Redesigning an antibody Fv against HigA

The starting design is an antibody Fv that sits across a largely helical face of its target, the bacterial addiction module antidote protein HigA.

Target sequence: MKKIPNVHPGEILYEEFLLPMNITAYRLAKETKLNPTRISEIIHGKRGISADTALRFSKFFGNSVEFWMGIQDEYEIREERERISSELKEIKNYKELINA

Starting design: VH: QVQLVQSGAEVKKPGSSVKVSCKASGGTSSNYLVNWVRQAPGQGLEWMGGIVTDSGVANYAQKFQGRVTITADKSTSTAYMELSSLRSEDTAVYYCARESRDEPYSLTNMGVWGQGTTVTVSS VL: QSVLTQPPSASGTPGQRVTISCSGSSSEDLLVFVNWYQQLPGTAPKLLIYDRDYRPSGVPDRFSGSKSGTSASLAISGLQSEDEADYYCAAEGDSDELLVFGGGIKLTVL

Modelled complex:
């Protein structure tokens, strides 16, 4: 069974936005009024995209805030699913409890 | 594993033009920024400009604006730098360089370099 | 307009720790994305450090980068004779799309 890699939002930011537009991380930080270190950490996969960051990116790039929040949510869900998979298997669905 | 192979050395007269090629081979094909950097004899590195291969968005150092044209042909994985109105001061080694895809992403990380093309401008 | 200033030369002996500096003349924020290149005689530059302190695969961990204010540093511990080279810092420009190199520093290993 092939594993699909979990893509950090910072990779999407770089590959789908910064690179094609030839916009540096420094320029993004300046135009969105974000700390350059935060942009560096996002791109390097060390920091997620908060709602504040998503709003600033949405304004600058012209796409929806829901795009940024959605890729962040998908990333977190996939990471957490793998981390707690054993515990999830032990949680019974409500219907299993009331039909027992 | 990605290699950049540049065209051979050139000797040019003042006032002429030179066009240097930079062909990528090996590795996975992808969209990337190709930069051109030159180095005059005994001098430091000097950025000339760059182009994003898929979008064709190019940027140039102000010093070379109007004399340099950078293009890319994605079908052949080849970038070109053309410098016009050559002067003796343009005698240098010209490098192409691009980001390494094995590293976390940055437009200015030039992890892969061509071998260099020596351009000599003399009368 | 950003200017990156490096001293013209430095020296050290095998086994020493040497620090090579790069100073910006404008915003300290520019050096958050500083890169470092090594150039051996007669060869193309090689990337040692990118985005201030990240080390590419295959670069020995005795090379490290840091930033303090408007100054960036490349540290080389356990200095070896093959480290004798020219070293360049480079940063993204404040005017966007510009990449600026420092003047380079010649490291001699005695």
């Amino acid at each position: 069974m092939k594993k699909i890699p979990n893509v950090h939002p910072g990779e999407i930011l770089y590959e789908e936005f910064l690179l094609p537009m030839n916009i540096t991380a420094y320029r993004l930080a300046k135009e969105t009024k974000l700390n350059p270190t935060r942009i560096s950490e996002i791109i390097h996969g060390k920091r997620g995209i908060s709602a504040d960051t998503a709003l600033r990116f949405s304004k600058f790039f012209g796409n929806s805030v829901e795009f940024w929040m959605g890729i962040q949510d998908e990333y977190e869900i996939r990471e957490e699913r793998e981390r707690i998979s054993s515990e999830l298997k032990e949680i019974k669905n409500y219907k299993e409890l009331i039909n027992a | 594993q990605v290699q950049l192979v540049q065209s051979g050395a050139e000797v040019k007269k003042p006032g002429s033009s030179v066009k240097v090629s930079c062909k990528a081979s090996g590795g996975t094909s992808s969209n990337y920024l190709v930069n051109w950097v030159r180095q005059a004899p005994g001098q430091g590195l000097e950025w000339m400009g760059g182009i994003v291969t898929d979008s064709g968005v190019a940027n140039y150092a102000q010093k070379f604006q109007g004399r340099v044209t950078i293009t890319a042909d994605k079908s052949t994985s080849t970038a070109y730098m053309e410098l016009s109105s050559l002067r003796s001061e343009d005698t240098a080694v010209y490098y192409c360089a691009r980001e390494s895809r094995d590293e976390p992403y940055s437009l200015t990380n030039m992890g892969v370099w061509g071998q260099g093309t020596t351009v000599t401008v003399s009368s | 307009q950003s200017v990156l200033t490096q001293p013209p030369s430095a020296s050290g002996t095998p086994g020493q720790r040497v620090t090579i500096s790069c100073s910006g003349s404008s915003s300290e924020d520019l050096l958050v994305f500083v890169n470092w290149y090594q150039q051996l005689p007669g060869t193309a530059p090689k990337l040692l450090i990118y985005d201030r302190d990240y080390r590419p695969s295959g670069v020995p961990d005795r090379f490290s980068g840091s930033k303090s204010g408007t100054s960036a540093s490349l540290a080389i511990s356990g200095l070896q004779s093959e480290d004798e080279a020219d070293y360049y810092c480079a940063a993204e420009g404040d005017s966007d799309e510009l990449l600026v190199f420092g003047g380079g520093i010649k490291l001699t290993v005695l």

Binder residues carry a VH or VL label and are numbered sequentially along each chain. VH lies against HigA Tyr14, Leu19 and the loop at Asn22, while VL covers HigA Ala25, Tyr26, Pro36, Ser40 and His44 and forms salt bridges with HigA Arg27 and Lys30. All structures and effects on binding are computed, not measured. Each round mutates the parent, meaning the best design so far.

Problem 1. What happens with VH L33H/L107S and VL D96Y?

Solution. Predicted binding is about unchanged, so the parent stays. VH Leu107 lay against HigA Tyr14, Leu19 and Thr24, whereas the small serine meets Ala25. VH His33 remains peripheral. VL Tyr96 gives up the salt bridge to HigA Arg27, but VL Asp29 gains one to HigA Lys30, which may compensate.

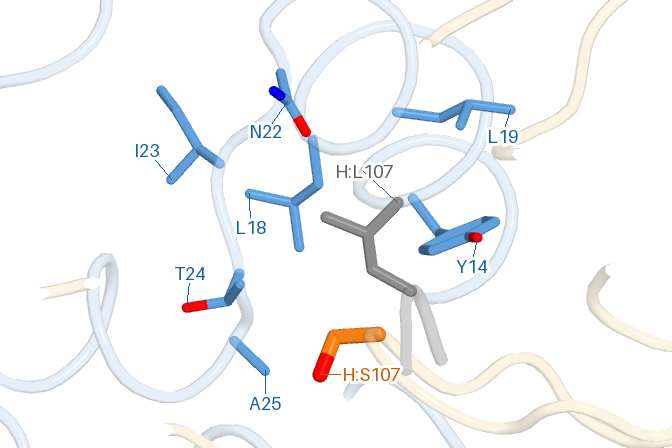
VH L107S is shown with the old side chain gray, the new one orange and HigA residues, including Tyr14, Leu19 and Ala25, blue. Throughout, dashed lines are the polar contacts of just the one model drawn; only those that persist from model to model count as bonds in the text.

Problem 2. How does VH Y105F fare alongside VL F33D?

Solution. The variant is far inferior by the score and cannot be placed reliably. Phenylalanine lacks the VH Tyr105 hydroxyl, the likely partner of HigA Glu11. Aspartate puts a charge where the VL Phe33 ring covered HigA Ala25, Tyr26 and Pro36. Either could be costly.

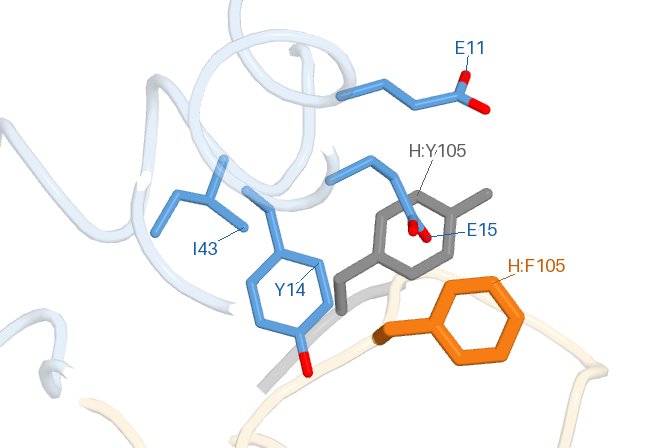
VH Y105F is shown with HigA Glu11, Tyr14, Glu15 and Ile43.

Problem 3. What follows from VH V52K and VL F33M/D96G?

Solution. They are predicted to impair binding severely, and the new contacts are uncertain. Possible causes are a long, charged lysine beside HigA Leu19, removal of the ring against HigA Tyr26, and loss of the acid paired with HigA Arg27.

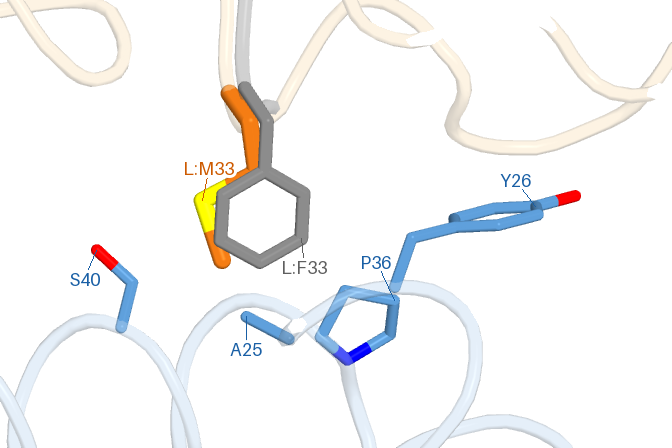
VL F33M appears with HigA Ala25, Tyr26, Pro36 and Ser40.

Problem 4. What does VH E99Q/S106D do?

Solution. It roughly ties in silico and is not kept. VH Gln99 still hydrogen bonds to HigA Tyr14, so that bond seems to need no charge. VH Asp106 reaches the backbone of HigA Ala25, while VH Tyr105 lets go of HigA Glu11.

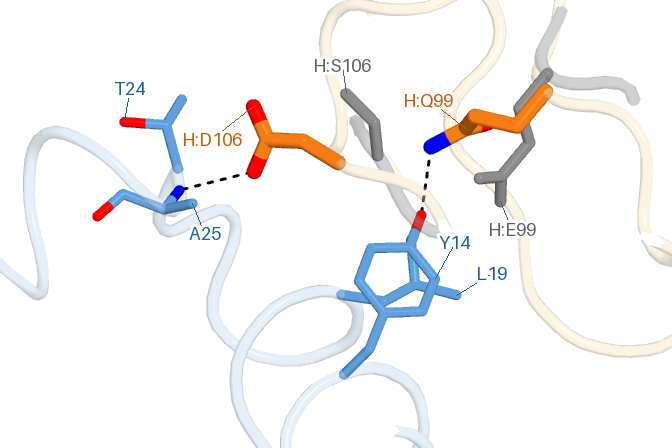
VH E99Q/S106D is drawn with HigA Tyr14, Leu19, Thr24 and Ala25.

Problem 5. How does VL L30Y/Y54N compare?

Solution. It is about level by the score, and the parent stands. VL Tyr30 rests on HigA Tyr26 as leucine did. The shorter VL Asn54 loses HigA Lys46 and only grazes His44, suggesting that this edge tolerates lighter packing.

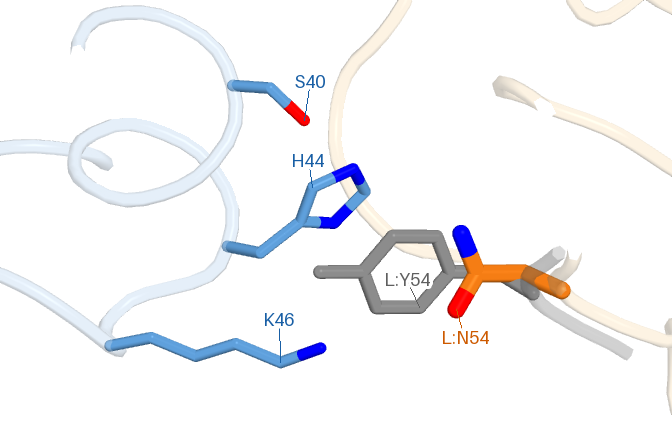
VL Y54N is shown with HigA Ser40, His44 and Lys46.

Problem 6. What comes of VH S55T/E99Q/L107N?

Solution. This set is predicted to improve binding and becomes the parent. VH Thr55 and Gln99 preserve hydrogen bonds to the HigA Pro20 backbone and Tyr14, respectively. VH Asn107 trades hydrophobic contact with HigA Tyr14 and Leu19 for a hydrogen bond to the HigA Ile23 backbone. An amide plausibly suits that exposed backbone, although its effect is not isolated.

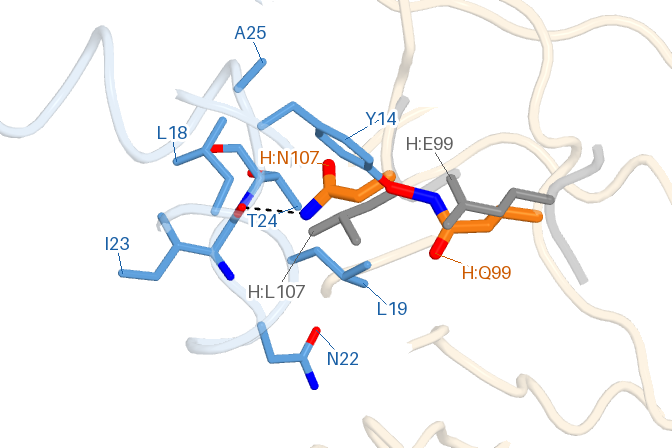
VH E99Q/L107N appears with HigA Tyr14, Leu19, Ile23 and Thr24.

Problem 7. What is the effect of VH E103L with VL D29L?

Solution. The pair underperforms badly in silico. VH position 103 has no lasting contact before or after, and VL Leu29 meets HigA Pro36 as aspartate did. Elsewhere, VL Tyr54 leaves HigA Lys46 and the VH Ser106 backbone bonds to HigA Tyr14. These small shifts do not explain the drop.

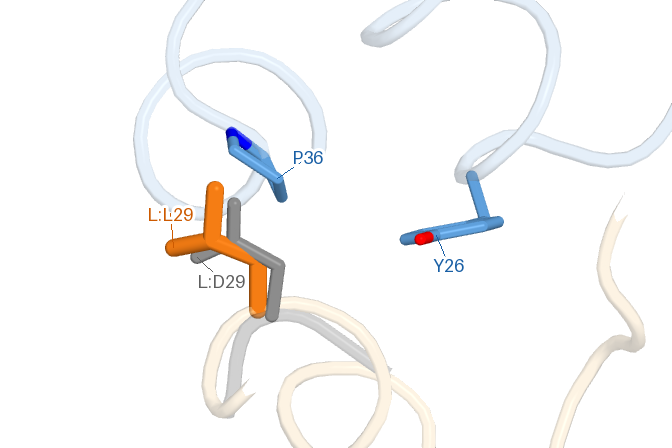
VL D29L is drawn with HigA Tyr26 and Pro36.

Problem 8. Where do VH L33Y and VL F33R lead?

Solution. The variant is superior by the score, and both mutations carry forward. Where leucine only brushed the target, VH Tyr33 hydrogen bonds to HigA Asn22, as VH Asn59 now does too. VL Arg33 gives up the ring's contacts with HigA Tyr26 and Pro36 but keeps Ala25 and hydrogen bonds to Ser40. Together, the new polar contacts seem to outweigh VH Thr55 releasing HigA Pro20.

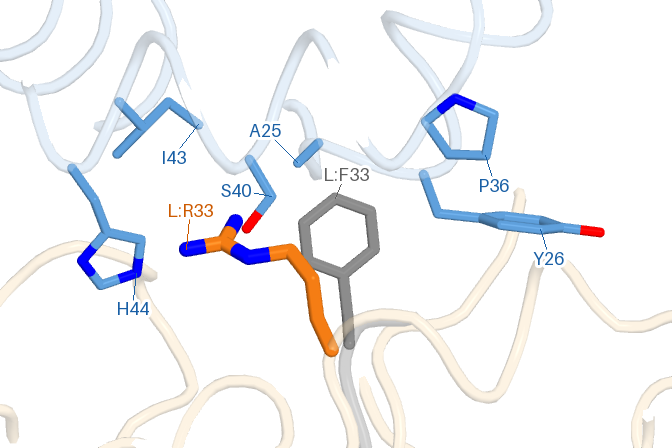
VL F33R is shown with HigA Ala25, Tyr26, Pro36 and Ser40.

Problem 9. How does the design respond to VL Y54R/D94N?

Solution. Predicted binding is greatly impaired, with no dependable placement on HigA. Neutral VL Asn94 cannot keep aspartate's salt bridge to HigA Lys30, and VL Arg54 replaces a ring on HigA His44 with a cation. Both make VL more positive, which may suit this basic surface poorly.

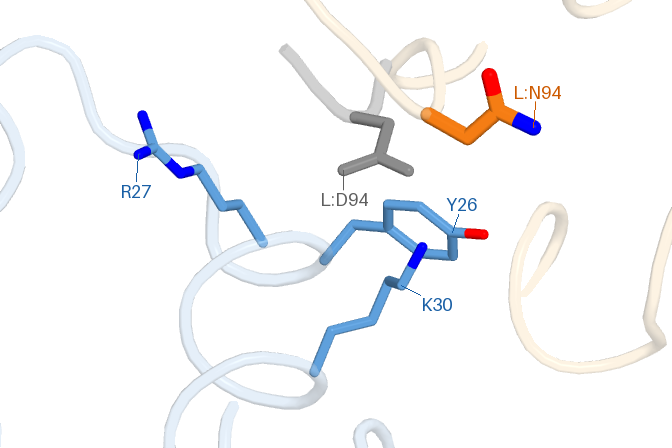
VL D94N, laid onto the parent's pose, appears with HigA Tyr26, Arg27 and Lys30.

Problem 10. What happens with VH P104Y and VL L30I?

Solution. This design outperforms the parent in silico and replaces it. Proline hardly reached the target, but VH Tyr104 lies against HigA Tyr14, Glu15 and Leu19. VL Ile30 retains leucine's contact with HigA Tyr26. The added aromatic surface is a plausible explanation, though neither mutation is tested alone.

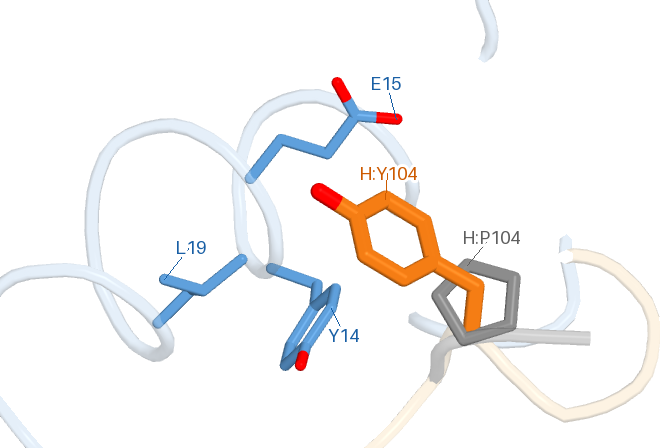
VH P104Y is drawn with HigA Tyr14, Glu15 and Leu19.

Problem 11. What does VH Y33A/N107R bring?

Solution. By the score, it is far inferior. In the parent, VH Asn107 hydrogen bonds to HigA Tyr14, Asn22 and the Leu19 backbone. Arginine keeps only part of this network, perhaps because it is too long, and both it and VH Tyr104 lose HigA Leu19. VH Ala33 drops what had become a faint contact with HigA Asn22.

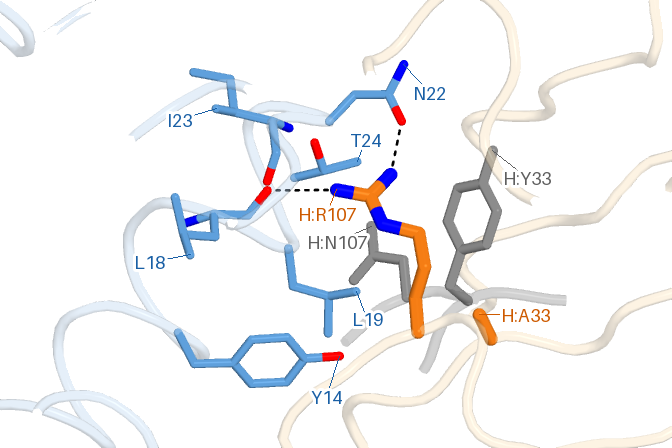
VH Y33A/N107R is shown with HigA Tyr14, Leu19 and Asn22.

Problem 12. How does VL R33L/D51Y fare?

Solution. It is predicted to impair binding sharply. VL Leu33 touches HigA Ala25, Tyr26 and Pro36, and VL Tyr51 covers HigA Ser40 and His44, but the hydrogen bonds to those last two disappear. Packing seems a poor substitute, even with a new bond from VL Arg52 to HigA Thr37.

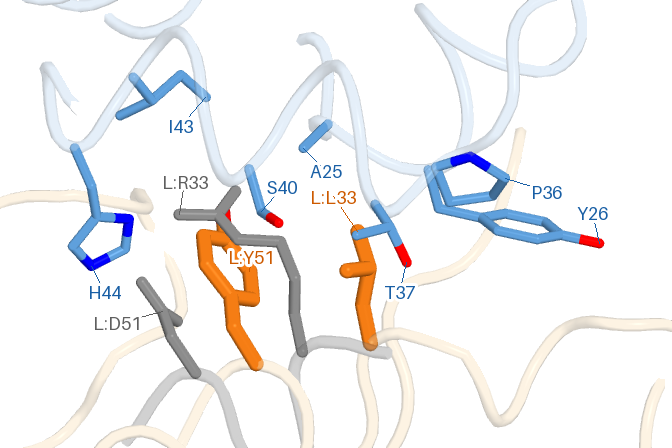
VL R33L/D51Y appears with HigA Ala25, Tyr26, Pro36, Ser40 and His44.

Problem 13. What results from VH Y105I with VL S95Q?

Solution. The variant underperforms in silico. VH Ile105 still meets HigA Ile43 and His44, and VL Gln95 loses only a glancing contact with HigA Arg27. The cost may be indirect, since VL Arg33 loses its bond to HigA Ser40 and packing loosens at HigA Thr37 and Lys30.

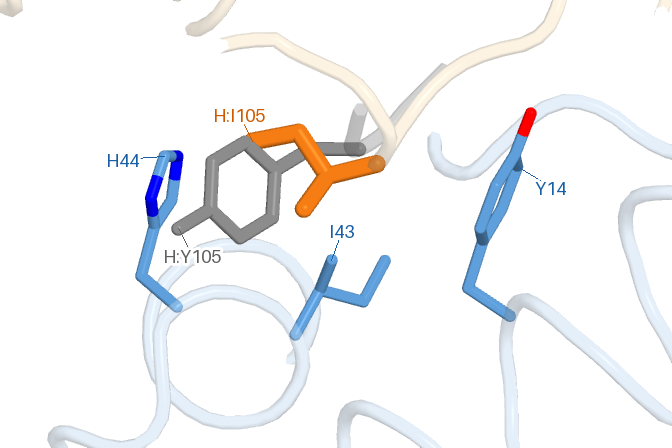
VH Y105I is drawn with HigA Tyr14, Ile43 and His44.

Problem 14. How does VL S27G/E92A/S95K compare?

Solution. It is much inferior by the score, and no trustworthy complex emerges. Both serines were marginal, but VL Glu92 hydrogen bonded to the backbone of HigA Ala25 and Tyr26, which an alanine side chain cannot do. VL Lys95 may also repel HigA Arg27.

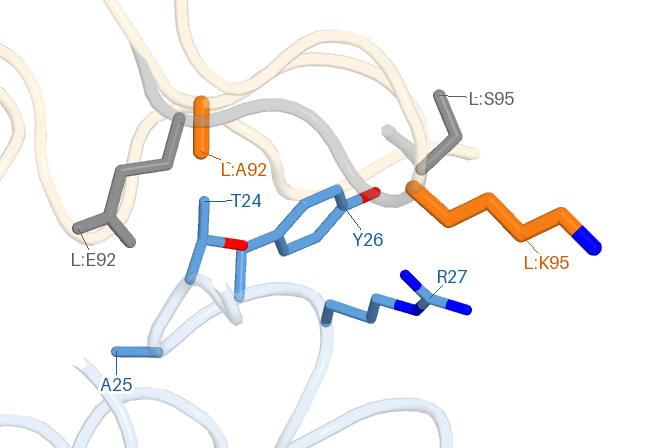
VL E92A/S95K, laid onto the parent's pose, is shown with HigA Thr24, Ala25, Tyr26 and Arg27.

Problem 15. What comes of VH Y33L/S106D?

Solution. The pair is predicted to impair binding heavily. VH Leu33, like the tyrosine, only skims HigA Asn22. VH Asp106 loses serine's backbone bond to HigA Tyr14, and VH Tyr104 slips off that same residue. VH S106D was tolerated in round 4, so any harm from it probably depends on its neighbours.

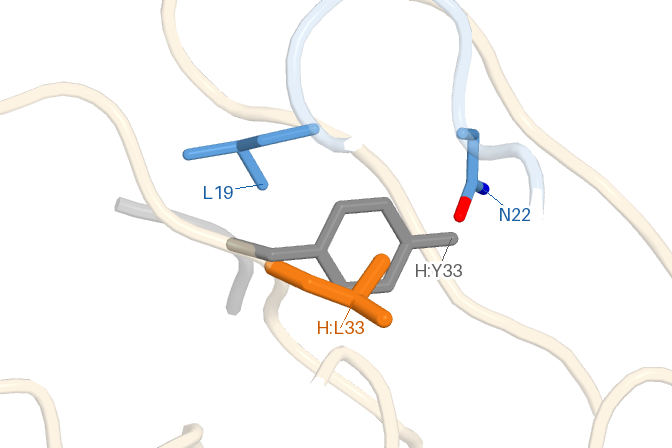
VH Y33L appears with HigA Leu19 and Asn22.

The best design comes from round 10 and carries VH L33Y/S55T/E99Q/P104Y/L107N and VL L30I/F33R. It is far superior to the start by the score, and its interface is predicted with confidence.

Final design: VH: QVQLVQSGAEVKKPGSSVKVSCKASGGTSSNYYVNWVRQAPGQGLEWMGGIVTDTGVANYAQKFQGRVTITADKSTSTAYMELSSLRSEDTAVYYCARQSRDEYYSNTNMGVWGQGTTVTVSS VL: QSVLTQPPSASGTPGQRVTISCSGSSSEDILVRVNWYQQLPGTAPKLLIYDRDYRPSGVPDRFSGSKSGTSASLAISGLQSEDEADYYCAAEGDSDELLVFGGGIKLTVL

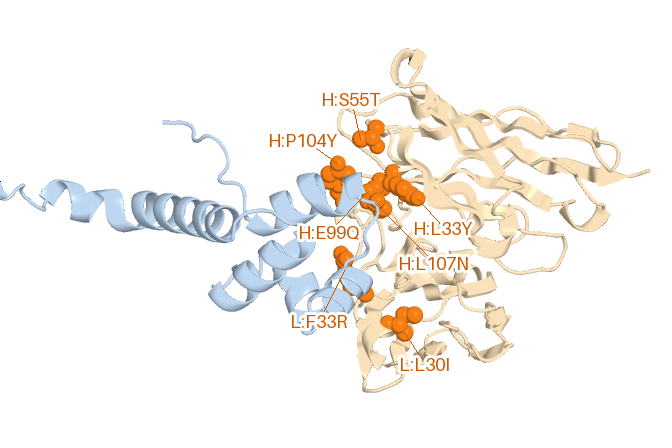
The final complex shows HigA in pale blue and the Fv in pale orange, with side chains that differ from the start as orange spheres.

Because mutations came in groups, the preferences at single positions are inferences. Around HigA Tyr14, Leu19 and Asn22, the predictions favor an aromatic ring at VH 104 beside a compact amide at VH 107, with hydrogen bonds from VH Gln99 and the VH Ser106 backbone. At HigA Ser40 and His44, they favor polar partners such as VL Arg33 and Asp51, with VH Tyr105 packed nearby.

They also favor keeping acids at VL 92, 94 and 96, facing the HigA Ala25 and Tyr26 backbone, Lys30 and Arg27, respectively. VL 30 seems to accept varied hydrophobic side chains against HigA Tyr26. The changes to avoid, by these predictions, are a long cation at VH 107, trading the VL hydrogen bonds for packing alone, and making the binder more positive opposite HigA Arg27 and Lys30.